Side-chain recognition between a minibinder and plasma membrane ATPase proteolipid 2

The target is plasma membrane ATPase proteolipid 2 from Cichlidogyrus casuarinus, possibly a single domain of it: MTLDSNWIGSWKLTSSENFDELMQAYGVNAVTRKAACVLSPVLTISDEGEGKYKIKSESTLKTTSFTFKLNEEFEESTPDDATVKTSIKKESEQKLIQIQQASGSRPETKITREIADNTLTINYETGTVVCKRVYTKK

The starting design is a 76-residue minibinder: QKEQRKKELKQFIKINSDPLSKSPPLTKFLQKILNSDNFAYIDEKEAEEIKEEVAKSGDDTLQEIFKVIFFFIKSQ

Here is the predicted structure of the unmutated complex.
Amino acid sequence: MTLDSNWIGSWKLTSSENFDELMQAYGVNAVTRKAACVLSPVLTISDEGEGKYKIKSESTLKTTSFTFKLNEEFEESTPDDATVKTSIKKESEQKLIQIQQASGSRPETKITREIADNTLTINYETGTVVCKRVYTKK
Amino acid sequence: QKEQRKKELKQFIKINSDPLSKSPPLTKFLQKILNSDNFAYIDEKEAEEIKEEVAKSGDDTLQEIFKVIFFFIKSQ
């Protein structure tokens, strides 16, 4: 199972909706949430070979990354400093679905990643919070 | 990039203007950093004095602001 080459590259955040609410659901303190909301992270998706991929997010506050194979469970260290069990599956050539299992007081999160042309849209759904973050390919 | 980090720090200061108004020394310190030619350089003695003053205030918001600013000013 492989990702289409259109996923591979660097993506710059260009819009964000309800990110403060998402971080609040994860228990992130108010000052850190305000800081994170002024940032424009660069997200890099790379082909690591042997069916492995890496997603790296770089911002002023933090750089995080994880390596994964499609349909295989792994542990992710999240930007909010949690460790969650998660898996990423391909719904279509342009759509990935990730479920981050609940961990302690951190709720389960569904993450939908979709590409269209030079746009990567990431939707986070946890409880009643829906956060939308849109990236443009660099 | 230093220009992107400077822009981010300006916005961060703007959205935290209410809590910052309670500490003129911290506010002045942040303005010095914004205006410096070497964004990465911090007067460590002044920073420690500001840290101690903010801690004595008991204001958790100011203490968190002080911690967070170093993410904006680390150099590349």

The site on the target comprises helical residues Val31, Lys34, Ala35 and Val38, loop residues Asn29, Leu39, Ser40, Thr60 and Leu61, and Lys12 on a strand. It is largely nonpolar, with polar groups interspersed, and the binder meets it with helices 1 and 4. All structures and binding outcomes here are computed, and none comes from measurement. Each mutant is made from, and compared with, the best design so far, called the reference.

1. The edit I15L falls in binder helix 1, where Ile15 packs against the target's Lys34. The mutant's predicted affinity is higher than that of the starting design, and it becomes the reference. Leu15 keeps the packing and adds a hydrogen bond from its backbone to Lys34. Leucine branches farther from the main chain than isoleucine, which may leave the lysine more room to approach.

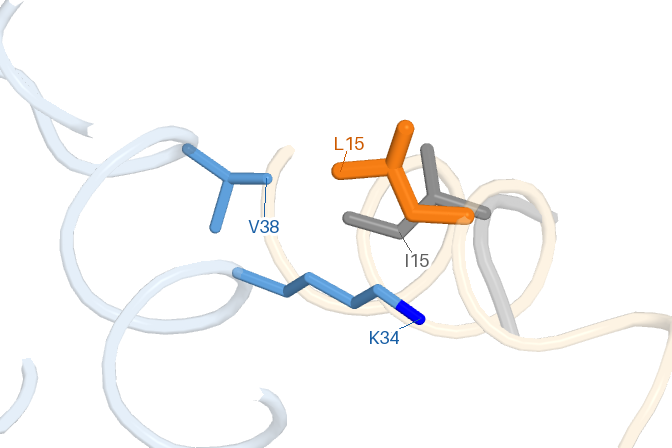
I15L is shown beside target Lys34 and Val38, with the old side chain gray, the new one orange and target residues blue. The close-ups each come from a single predicted structure, whose polar contacts are dashed; the text counts only contacts that most of the models share.

2. L15Y places an aromatic ring at the same position, where leucine packs on and hydrogen-bonds to target Lys34. The predicted effect on binding is unfavorable, and leucine stays. Tyr15 preserves both interactions and also reaches target Val38, so the contacts do not explain the loss. Touching more of the target need not mean fitting it better.

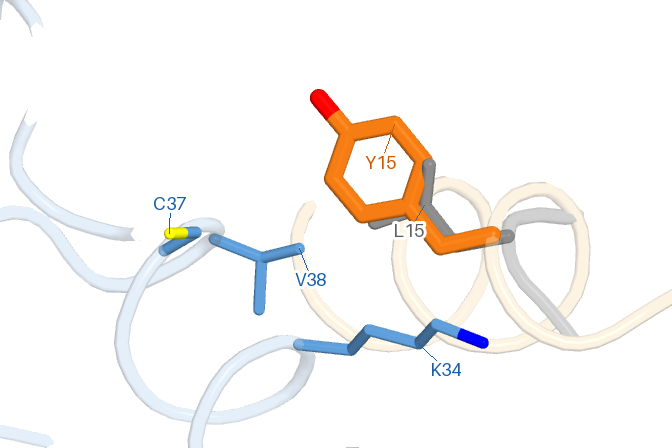
L15Y is shown with target Lys34, Cys37 and Val38.

3. F12L and F72M together replace two binder rings: Phe12 in helix 1 lies against target Val31, Lys34 and Ala35, and Phe72 in helix 4 against Thr60 and Leu61. Given both edits, the binder is expected to bind worse, and the pair is dropped. The mutant cannot be placed reliably on the target. Lost aromatic surface is a plausible cause, though this mutant alone cannot apportion it.

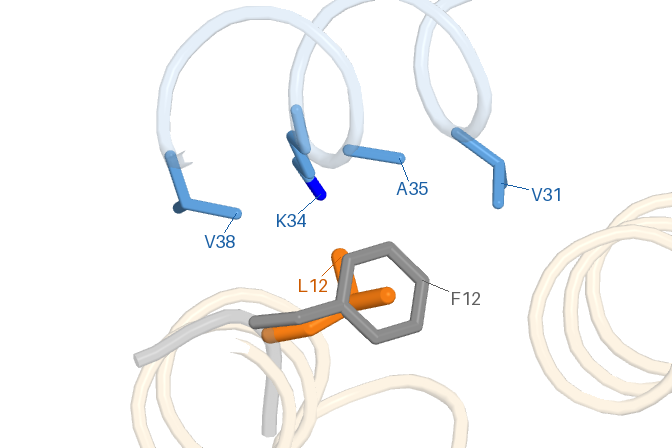
The F12L edit is shown with target Val31, Lys34, Ala35 and Val38.

4. K74N exchanges a helix 4 lysine, which has no persistent contact with the target, for asparagine. Relative to the reference, the modelled interaction is weaker, so lysine is retained. Asn74 makes no lasting contact either. Any effect is presumably indirect, perhaps through the lost charge or asparagine's poorer tendency to form a helix.

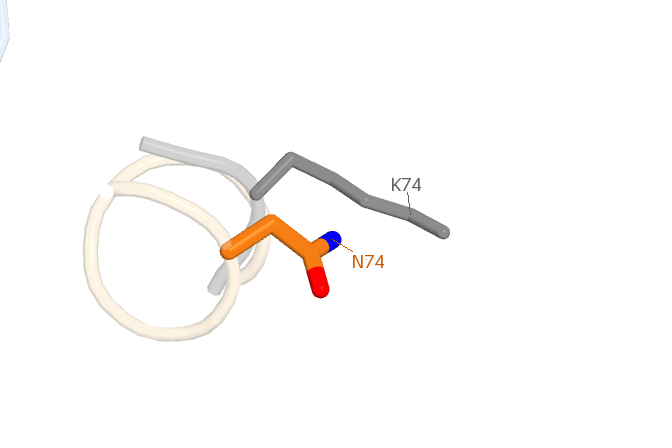
K74N is shown with no target residue near enough to be drawn.

5. E64Y alters a helix 4 glutamate that rests against target Val31. Predicted affinity is far lower than that of the reference, and the edit is discarded. No dependable pose emerges. Although tyrosine might seem a natural partner for valine, its rigid ring may be too bulky for this edge of the site.

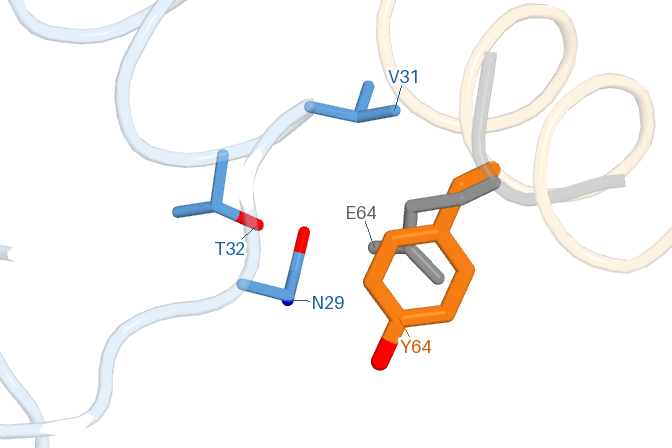
E64Y is shown with target Asn29, Val31 and Thr32.

6. F72M is now made alone, replacing the binder ring that covers target Thr60 and Leu61. The computed effect on binding is unfavorable, and Phe72 remains. Met72 only grazes target Val38, Leu39 and Thr60. A slender chain probably cannot fill the space between these residues as a broad, flat ring does.

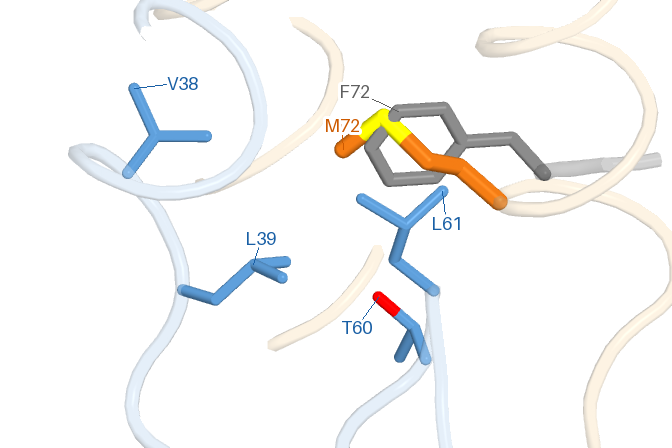
F72M is shown with target Val38, Leu39, Thr60 and Leu61.

7. R5L changes a helix 1 arginine that, in the reference, packs against target Thr60. With leucine here the binder is predicted to bind much worse, and the reference stands. The position of the mutant on the target is uncertain. Arginine offers a long aliphatic stem with a charged tip, and leucine may lack either the reach or the polarity needed beside threonine.

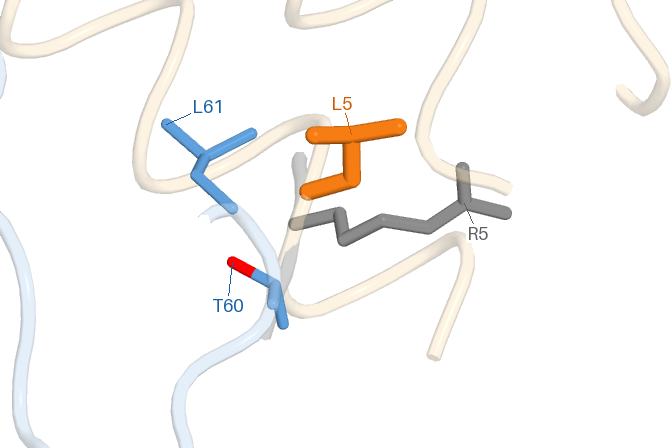
R5L is shown with target Thr60 and Leu61.

8. E8Q converts an acid in helix 1 to its amide. The binder's Glu8 packs on target Val38 and Leu39 and hydrogen-bonds to Thr60. Relative to the reference, the predicted interaction is much weaker, and glutamate is kept. No trustworthy pose is obtained. Since the two side chains are nearly the same size, the carboxylate itself seems important, perhaps as the stronger acceptor for the threonine hydroxyl.

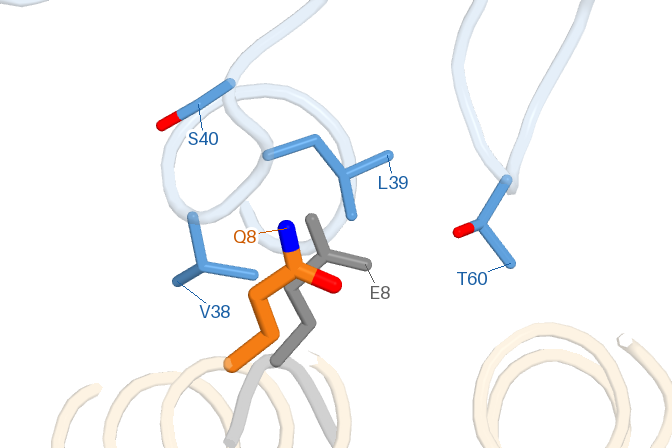
E8Q is shown with target Val38, Leu39, Ser40 and Thr60.

9. E8L and Q11H change adjacent turns of helix 1, where Glu8 engages target Val38, Leu39 and Thr60, and Gln11 leans on Val38. The mutant's computed affinity is far lower, and neither edit is adopted. Its binding mode is unresolved. Leucine cannot hydrogen-bond to Thr60 through its side chain, which fits the preceding result, but the share due to histidine is unknown.

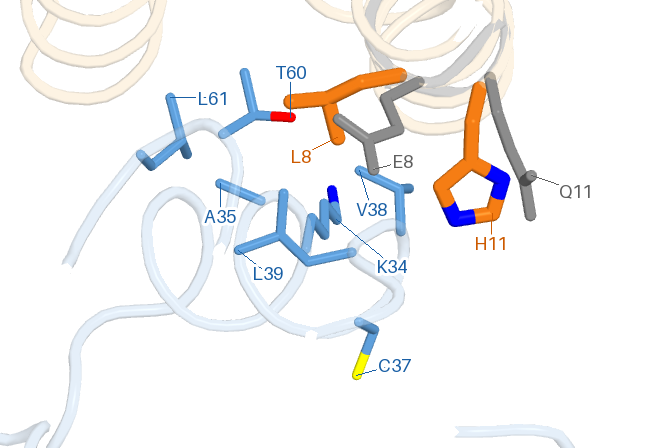
E8L and Q11H are laid onto the earlier design's pose, near target Val38, Leu39 and Thr60, among others.

10. Q4S shortens a helix 1 glutamine that just brushes target Ser40. The predicted effect is unfavorable, so Gln4 stays. Ser4 has no sustained contact with the target. Glutamine's length may be useful for reaching polar groups at the rim, although so light a contact is thin evidence.

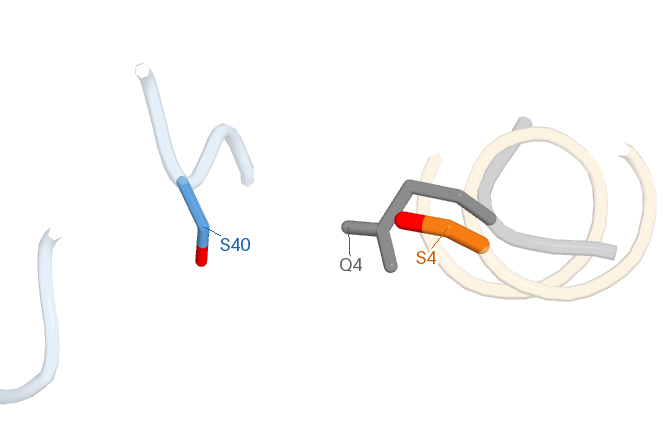
Q4S is shown with target Ser40.

11. F12L, made alone, removes the binder ring that spans target Val31, Lys34 and Ala35. The binder is then expected to bind far worse, and phenylalanine is retained. As in mutant 3, no reliable pose is found. The target's small Ala35 probably leaves a hollow between larger neighbors, which a ring fills and leucine does not.

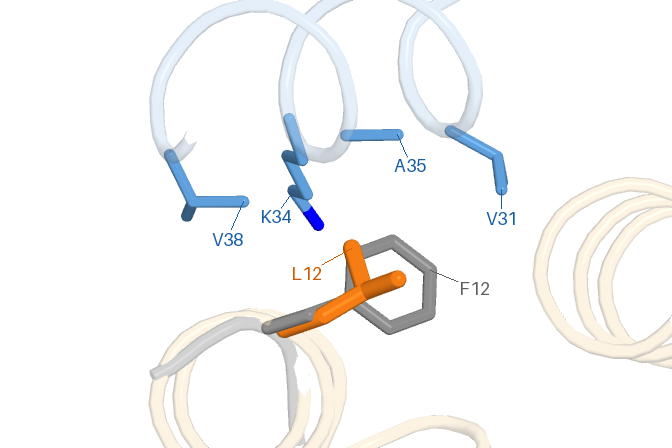
F12L is shown with target Val31, Lys34, Ala35 and Val38.

12. Q31K and E64S pair an edit at binder Gln31, in helix 2 and without regular target contact, with one at Glu64, which touches target Val31. The modelled interaction is about as strong as that of the reference, which is left unchanged. Lys31 remains unengaged, Ser64 still packs on Val31, and binder Phe12 gains contact with target Val38. Unless the edits offset each other, position 64 needs no negative charge, supporting bulk as the difficulty with tyrosine.

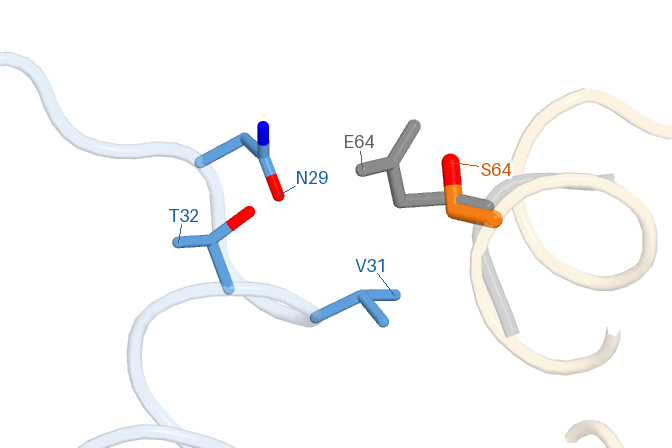
The E64S edit is shown with target Asn29, Val31 and Thr32.

13. L15E and N16K introduce opposite charges in helix 1. Leu15 packs on and hydrogen-bonds to target Lys34, while Asn16 lightly touches Val31 and Lys34. Predicted affinity is much lower, and both edits are set aside. The mutant has no well-defined pose. Glutamate may pack poorly on the stem of Lys34, and the new lysine may repel its tip, but the effects cannot be separated.

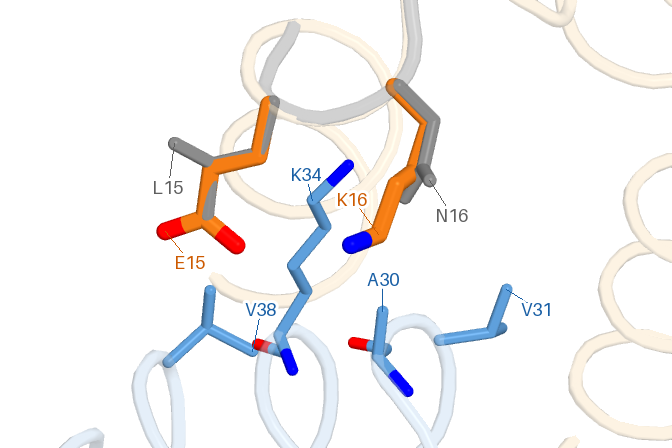
L15E and N16K are laid onto the earlier design's pose, beside target Ala30, Val31, Lys34 and Val38.

14. F71M replaces a helix 4 ring that, in the reference, makes only glancing contact with target Leu61. The computed effect on binding is strongly favorable, and this mutant becomes the reference. Met71 packs against Leu61, probably because its flexible chain can follow the branched surface of leucine. The same exchange is unfavorable at position 72, where the ring is already well seated.

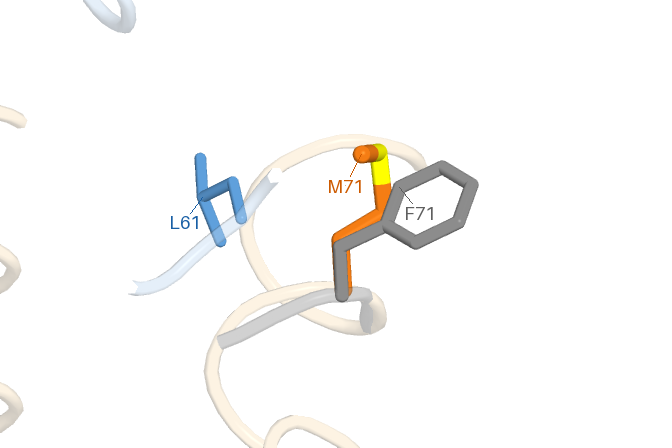
F71M is shown with target Leu61.

15. Q11R lengthens and charges the helix 1 side chain that lies on target Val38. The binder is expected to bind about as well as before, so Gln11 is kept. Arg11 maintains the packing and adds a hydrogen bond to the backbone of Val38. The bond may only repay the cost of desolvating and ordering a long, charged side chain.

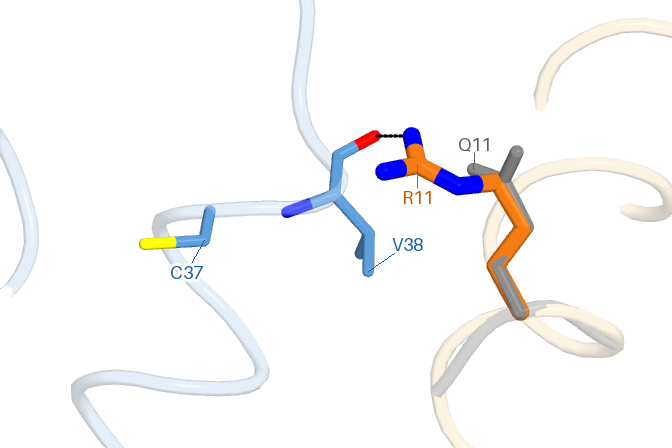
Q11R is shown with target Cys37 and Val38.

16. E8M and Q11D revisit binder Glu8, with its packing on target Val38 and Leu39 and its bond to Thr60, and Gln11, which also meets Val38. The predicted interaction is far weaker, and the reference holds. The mutant cannot be docked with confidence. Aspartate's role is not isolated, but every mutant lacking Glu8 fares badly, which suggests that nonpolar bulk cannot substitute for the carboxylate.

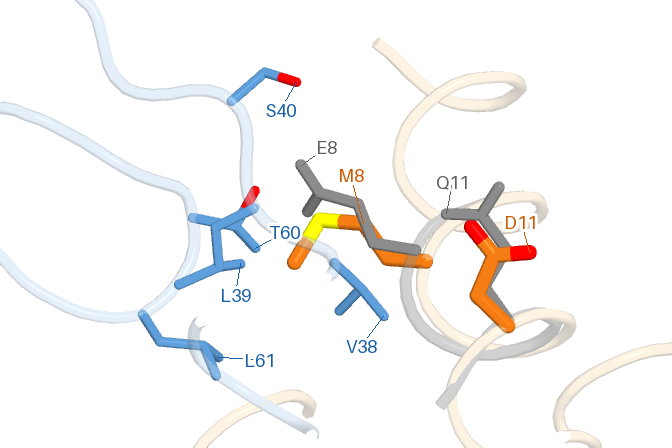
E8M and Q11D are laid onto the earlier design's pose, near target Val38, Leu39, Ser40, Thr60 and Leu61.

17. L26F in helix 2 and E53S in helix 3 change binder residues with no steady hold on the target. The mutant's predicted affinity is higher, and it becomes the reference with both edits. Neither new residue engages the target, but binder Gln4 gains a hydrogen bond to target Lys12. A small adjustment of the helical bundle could be responsible, and neither edit can be credited alone.

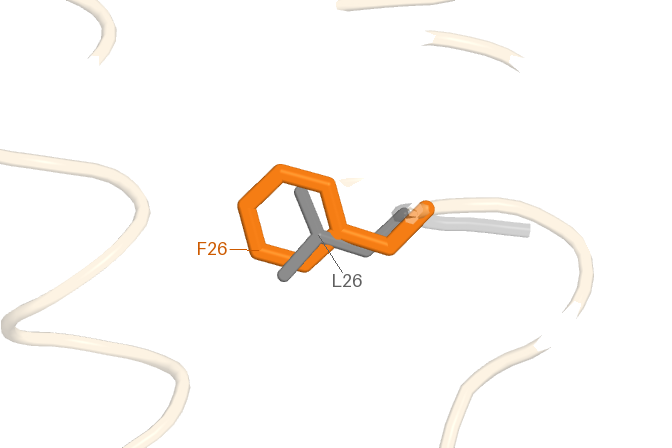
The L26F edit is shown with no target residue within drawing range.

18. N16D turns a helix 1 amide, now hydrogen-bonded to target Lys34, into an acid. The modelled effect is strongly unfavorable, and Asn16 is retained. The binder shifts on the target, Asp16 makes no stable contact, and Leu15 loses its backbone bond to Lys34. A salt bridge might have been anticipated, but this position apparently suits a neutral amide, perhaps because a charge is costly to desolvate near target Val31.

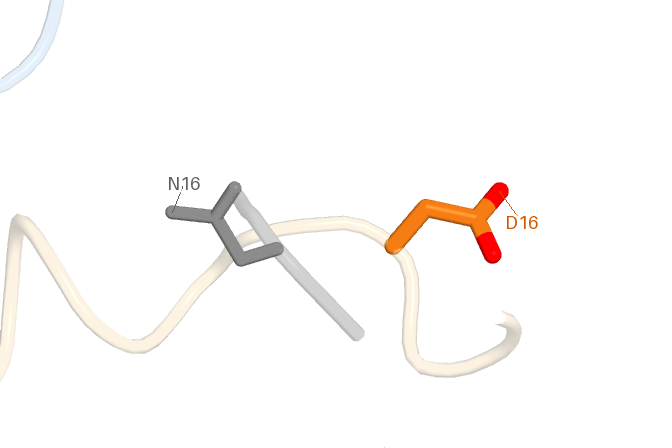
N16D is shown with the old binder laid onto the new pose and no target residue close enough to be drawn.

The best design overall is mutant 17, which carries I15L, L26F, E53S and F71M. It has a confidently modelled interface and is predicted to bind far better than the starting design.

Its sequence is: QKEQRKKELKQFIKLNSDPLSKSPPFTKFLQKILNSDNFAYIDEKEAEEIKESVAKSGDDTLQEIFKVIFMFIKSQ

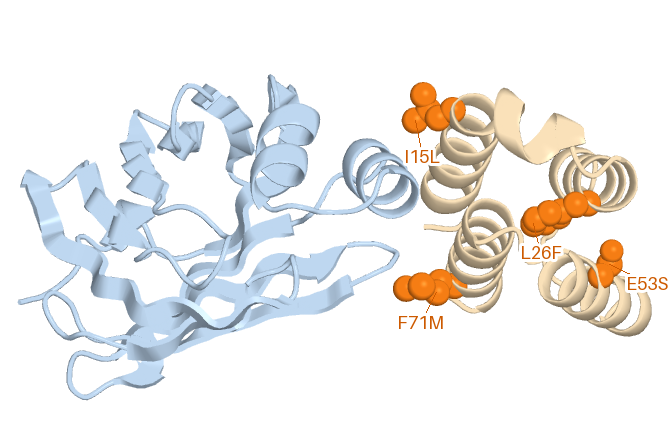
The final complex is shown with the target pale blue, the binder pale orange and side chains that differ from the start as orange spheres.

The predictions favor a binder that covers the target's nonpolar surface with closely fitted side chains. Phenylalanine is preferred at binder position 12, over target Val31, Lys34 and Ala35, and at 72, over Leu39, Thr60 and Leu61. Flexible methionine suits position 71, against Leu61, and leucine suits 15, along Lys34. Binder Ile65, Val68 and Ser75 add packing on target Val31, Ala35 and Thr60, respectively, though they are untested.

Around this core, the predictions favor specific polar partners: glutamate at binder position 8 and arginine at 5 beside target Thr60, asparagine at 16 for Lys34, and glutamine at 4 within reach of Lys12. Position 11 accepts glutamine or arginine, and 64 appears to accept glutamate or serine. The changes to avoid, on these predictions, are removing the carboxylate at 8, giving up the rings at 12 or 72, placing tyrosine at 15 or 64, charging position 16, and shortening the side chains at 4, 5 or 74, even though the last makes no steady contact with the target.